Our target is an SRPBCC domain-containing protein from Halobacteria: MRTIRTAVEIDASPSAVWDVLTDFSSYPAWNPHVPHASGDLRVGEAVDIVVRREGGKDRSMTVTITALEPERRLEWVGKLLSPRLFEGRHTLELEPLGEERTRLVNREELSGVFARFATTDEPERDYEAMNRALKTRVERAPSIA

We start from this antibody Fv: VH: QVQLQESGPGLVKPSETLSLTCTVSGFSDTNFFLHWVRQAPGKGLEWLGVIFDDGVHQYNTPFTSRLTISVDTSKNQFSLKLSSVTAADTAVYYCARSDLFVFYHWGQGTLVTVSS VL: EIVLTQSPDFQSVTPKEKVTITCRASDSVDFFLHWYQQKPDQSPKLLIKHEDDPESGIPSRFSGSGSGTDFTLTINSLEAEDAATYYCQQISSDTITFGQGTKLEIK

The site spans target strands and loops around Lys57 to Thr62 and Lys79 to Phe86, plus Val113 to Phe117. At the start, VH Phe33 and VH Phe52 lie against target Val113, while VL Ser92 and VL Ser93 make backbone hydrogen bonds with target Leu81.

Antibody residues carry a VH or VL label and are numbered sequentially along each chain; unlabelled residues belong to the target. Every structure and outcome here is computed rather than measured. We compare each design with the baseline, the best one so far.

We begin with VH F101V, in CDR-H3, and predicted target engagement improves on the baseline. The phenylalanine rests against Leu81 and Phe114, whereas the smaller valine only grazes Leu80. VL Asp30 and VL Phe31 also lose their packing with Met61, so the contacts don't explain the gain. We carry the valine forward.

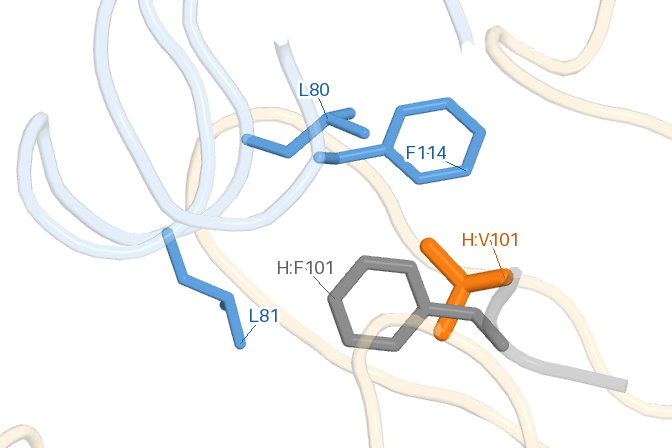
VH F101V is shown with the old side chain gray, the new one orange, and target Leu80, Leu81 and Phe114 blue. These views use one predicted model apiece and draw its polar contacts as dashes; the discussion ignores those that don't recur across predictions.

The design pairing VH V50L in CDR-H2 with VL D94L in CDR-L3 is expected to bind far more weakly than the baseline. Both original residues just brush Leu81, and with the leucines the antibody cannot be placed reliably. Crowding or the lost charge could be responsible, but we can't separate the changes. We keep neither.

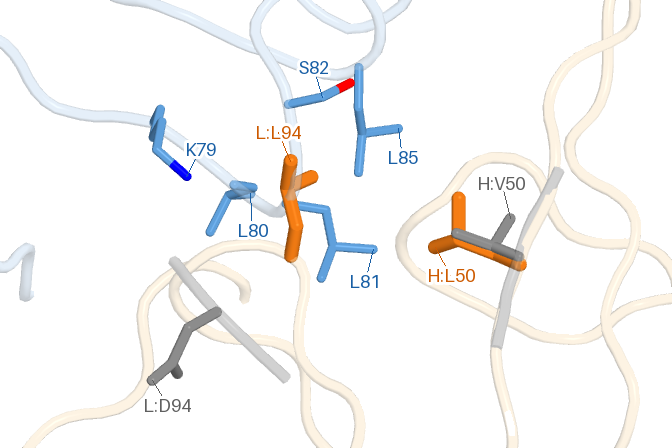
VH V50L and VL D94L are laid onto the earlier pose, beside target Lys79 to Ser82 and Leu85.

Next, VH F33L in CDR-H1 and VL S92F in CDR-L3 are weighed together against the baseline, and predicted binding is judged far worse. In the baseline, VH Phe33 presses on Leu85 and Val113, and VL Ser92 bonds to the backbone of Leu81. With both parts of the interface altered, no trustworthy pose emerges, and the baseline stands.

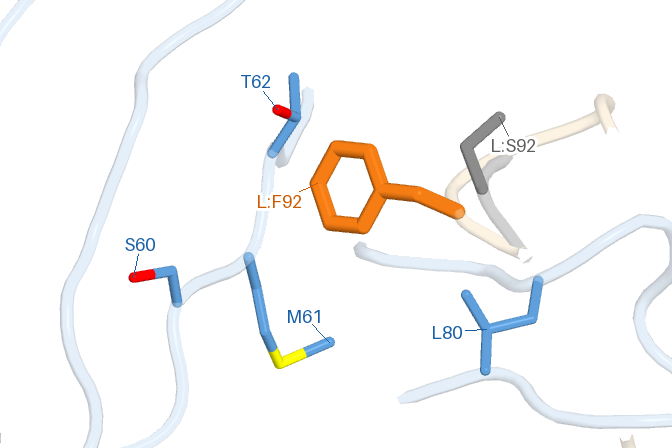
VL S92F is overlaid on the earlier pose, near target Ser60, Met61, Thr62 and Leu80.

With VL S93W, in CDR-L3, the modelled affinity trails the baseline's by a wide margin. The serine tucks against Lys79 and pairs its backbone with that of Leu81; the tryptophan design has no dependable pose. Backbone pairing needs a close approach, which a large indole ring plausibly obstructs. The serine stays.

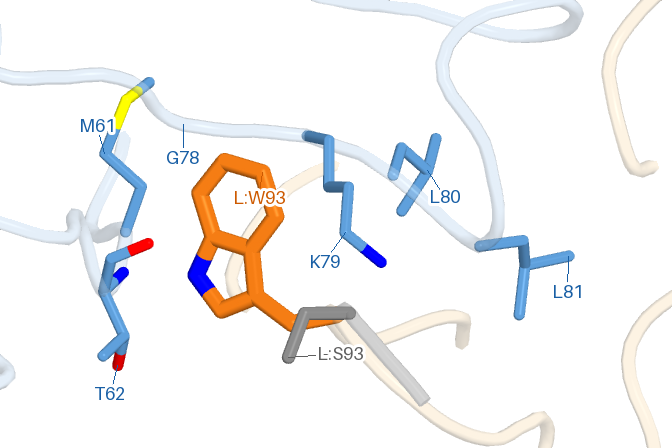
VL S93W appears with target Met61, Thr62 and Gly78 to Leu81.

Now take VH F33I with VL S93L. Basically, the pair pushes predicted binding sharply downward. Branched aliphatic side chains replace both the ring on Leu85 and Val113 and the serine beside Lys79 and Leu81, leaving the complex uncertain. Either change could do the damage, and we drop both.

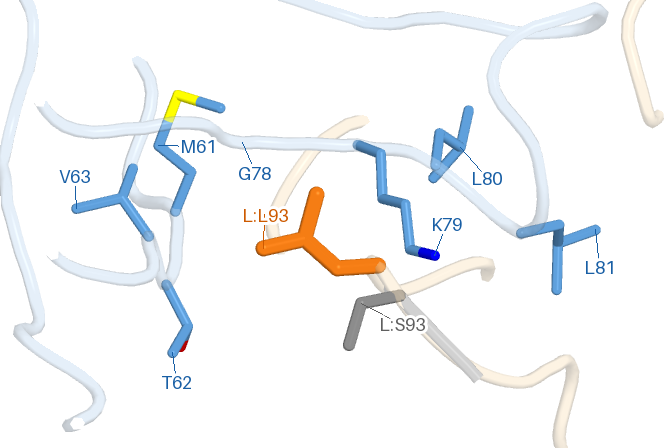
VL S93L is drawn among target Met61 to Val63 and Gly78 to Leu81.

With VH V50F and, in CDR-L1, VL V29N, computed target engagement is greatly reduced from the baseline. VH Val50 hardly reaches Leu81, and VL Val29 has no lasting target contact, yet this design finds no convincing pose. Perhaps one or both valines support the antibody's own loops. We retain them.

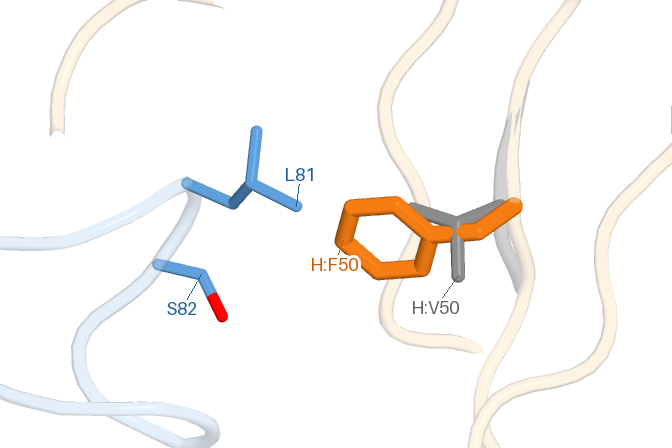
VH V50F is set onto the earlier pose, next to target Leu81 and Ser82.

A design combining VL D30Y in CDR-L1 with VL S92F is predicted to show much weaker binding than the baseline. The aspartate skims Arg59, Ser60 and Met61, and the serine bonds to the Leu81 backbone. Two aromatic rings may be too much bulk here, though we have no reliable structure to check. Neither goes forward.

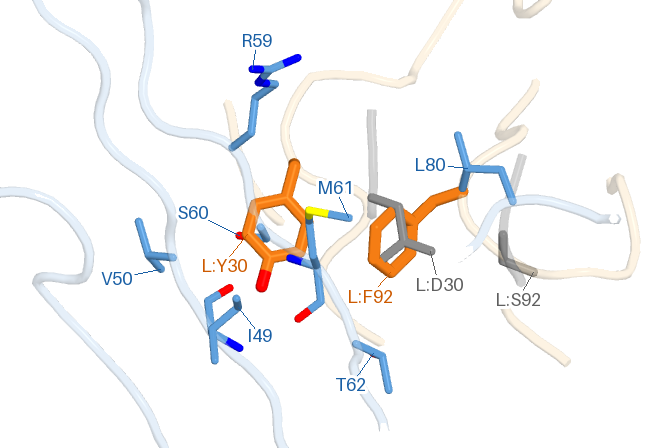
VL D30Y and VL S92F are superimposed on the earlier pose, with target Arg59 to Thr62 and Leu80.

VH F33N is compared with the baseline on its own, and its computed binding is judged worse. A small polar amide replaces the ring that covers Leu85 and Val113, and the pose becomes uncertain. This suggests that those hydrophobic residues need a hydrophobic partner, and the phenylalanine remains.

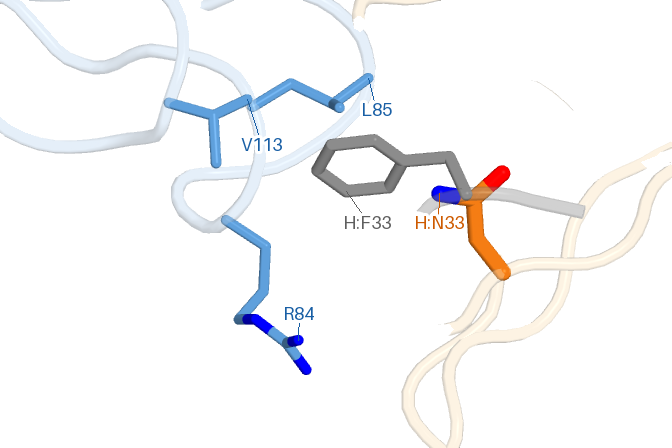
VH F33N is shown alongside target Arg84, Leu85 and Val113.

The predicted affinity conferred by VH L100F in CDR-H3, together with VL V29Q, roughly equals the baseline's. The leucine contacts Phe114, while the phenylalanine also reaches Leu80, Leu85 and Phe86. The glutamine, unlike the valine, hydrogen-bonds to Asp48 and Thr62, and VL His50 gains a backbone hydrogen bond with Lys57. So extra contacts need not make a better design, and the baseline holds.

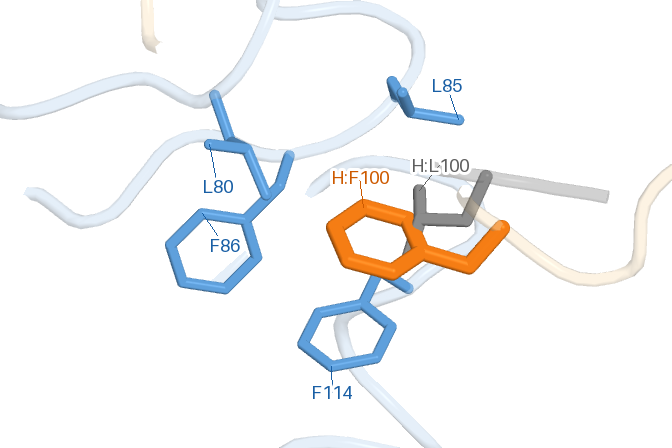
VH L100F is pictured with target Leu80, Leu85, Phe86 and Phe114.

What about VL S92F alone? Basically, it drives modelled binding a long way down. The serine's bond to Leu81 uses backbone atoms, which phenylalanine also has, but the design yields no credible pose, so the ring probably gets in the way. This change could by itself account for both earlier results that include it, leaving VH F33L and VL D30Y unjudged. We keep the serine.

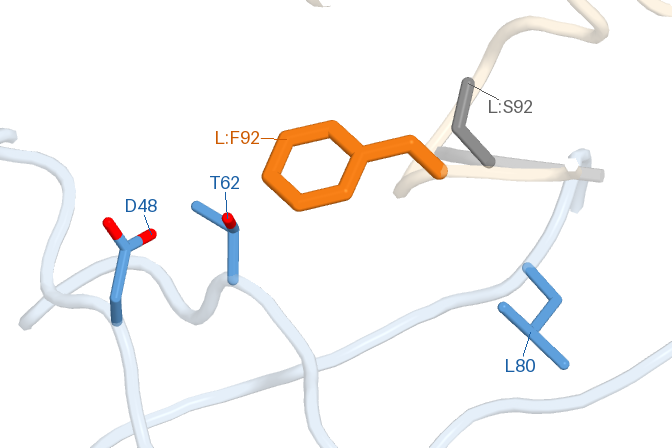
VL S92F is seen with target Asp48, Thr62 and Leu80.

The predicted effect of VL V29L on target engagement is a large reduction from the baseline. The valine makes no persistent target contact, and the leucine design can't be positioned with confidence. Size alone is a poor explanation, since glutamine is tolerated here alongside VH L100F. The contacts leave this unexplained, and the valine stays.

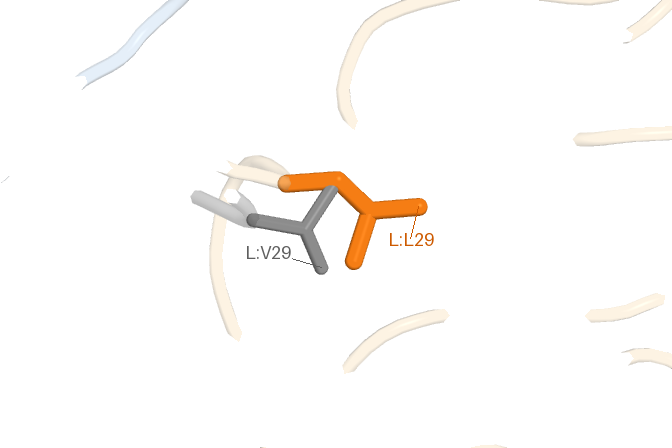
VL V29L is shown with no target residue near enough to draw.

The VH S98G design, altered in CDR-H3, is expected to show stronger binding than the baseline. Neither serine nor glycine holds a contact with the target. However, neighbouring VH Asp99 now settles against Phe114, and VL His50 gains a backbone hydrogen bond with Lys57. Glycine's backbone freedom may let the loop sit more comfortably. This becomes the baseline.

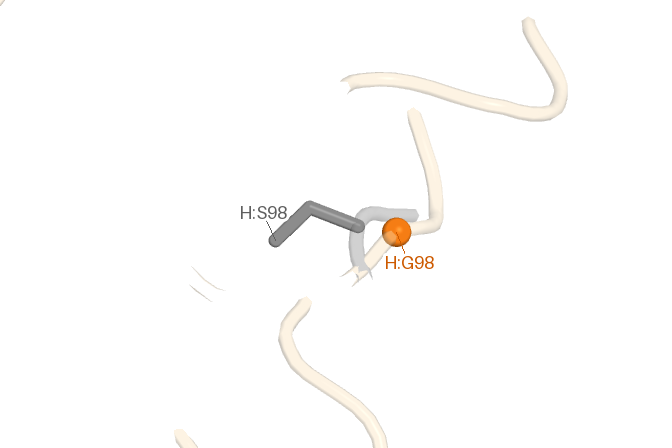
VH S98G is shown with the old binder laid onto the new pose and no target residue within drawing range.

We then set VH F33S with VH F52Y, in CDR-H2, against that baseline, and predicted binding comes out worse. Beforehand, VH Phe33 covers Val113 and Phe114, and VH Phe52 covers Val113 and Phe117. Afterwards the pose shifts: the serine holds no contact, and the tyrosine lies on Arg84 and Leu85. VH Asp53 and VH Asp54 gain salt bridges to Arg84, but VH Val56 loses Leu85 and Val113, and VH Asp99 loses Phe114. The charge pairs apparently don't repay the lost hydrophobic packing, and we keep neither change.

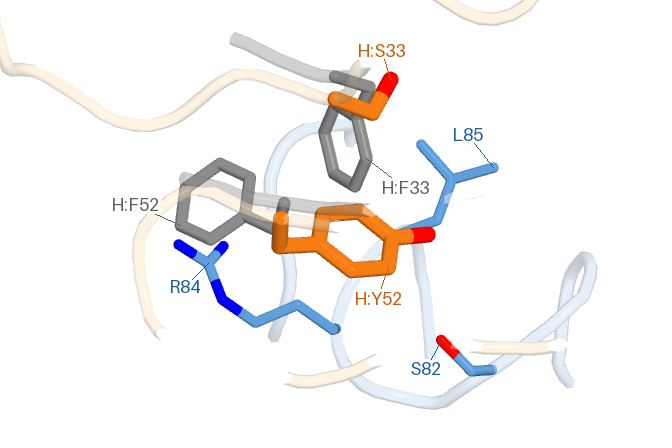
VH F33S and VH F52Y appear with target Ser82, Arg84 and Leu85, the old binder laid onto the new pose.

The computed affinity with VH D54S, in CDR-H2, is about level with the baseline's. Aspartate and serine each make only glancing contact with Val113, so the charge seems to matter little in this pose. The baseline is unchanged.

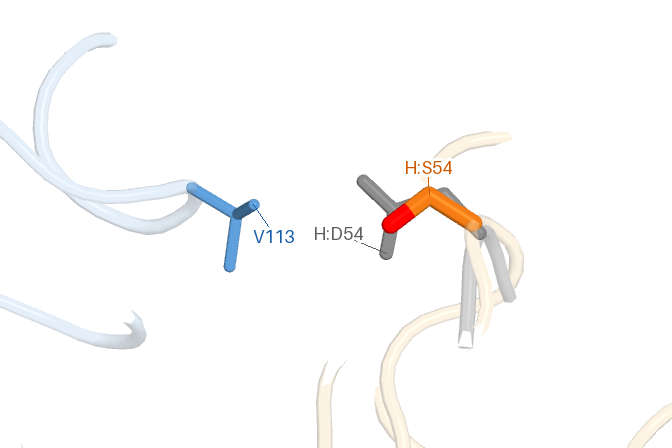
VH D54S is drawn beside target Val113.

Now consider VH L100M with VL E51D, in CDR-L2. Basically, they push predicted binding upward. The methionine keeps the leucine's contacts with Leu80, Leu85 and Phe114 but gives up Leu81. The shorter aspartate loses the glutamate's salt bridges to Lys57 and Arg59. Meanwhile, VL Asp30 gains packing on Arg59 and a backbone hydrogen bond with Ser60, VL Phe32 leaves Arg59, and VL Asp27 comes near the like-charged Asp48. Methionine's flexibility or the resettled CDR-L1 may outweigh the losses, but we can't credit either change alone. Both go forward.

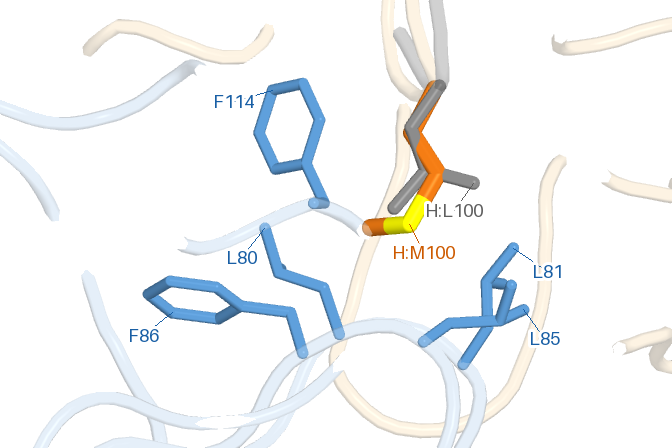
VH L100M is displayed with target Leu80, Leu81, Leu85, Phe86 and Phe114.

The best design overall therefore carries VH F101V, VH S98G, VH L100M and VL E51D. It is predicted to bind far better than the start, and its interface is modelled with confidence.

Here is its sequence: VH: QVQLQESGPGLVKPSETLSLTCTVSGFSDTNFFLHWVRQAPGKGLEWLGVIFDDGVHQYNTPFTSRLTISVDTSKNQFSLKLSSVTAADTAVYYCARGDMVVFYHWGQGTLVTVSS VL: EIVLTQSPDFQSVTPKEKVTITCRASDSVDFFLHWYQQKPDQSPKLLIKHDDDPESGIPSRFSGSGSGTDFTLTINSLEAEDAATYYCQQISSDTITFGQGTKLEIK

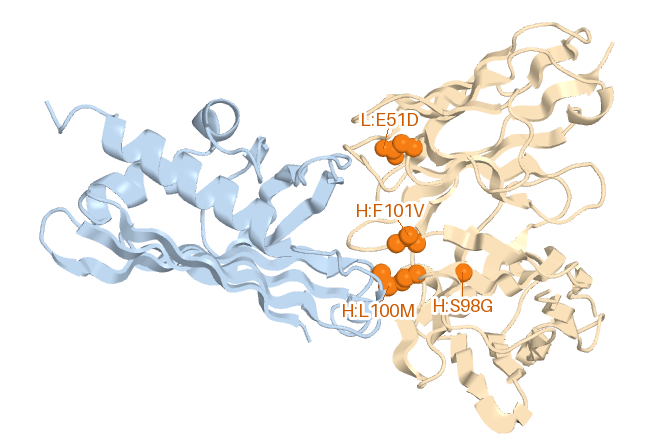
The whole final complex shows the target in pale blue, the binder in pale orange, and side chains that differ from the start as orange spheres.

So what does this target want? The predictions favor hydrophobic cover over Leu80, Leu81, Leu85, Val113 and Phe114. That comes from phenylalanines at VH 33 and VH 52 and a sizeable nonpolar residue such as methionine at VH 100, supported by VH Trp47, VH Val56, VL Ile91 and VL Ile96. They also favor small side chains at VL 92 and VL 93, where the backbone pairs with Leu81, along with glycine at VH 98 and valine at VH 101. Among the best design's polar contacts, VL Asp30 bonds to Ser60, and VL Asp52 and VL Asp94 form salt bridges with Lys57 and Lys79, respectively.

The predictions argue against bulk at those CDR-L3 serines, a small polar residue at VH 33 and leucine at VL 29. Larger residues at VH 50 also look risky, though we see them only alongside other changes.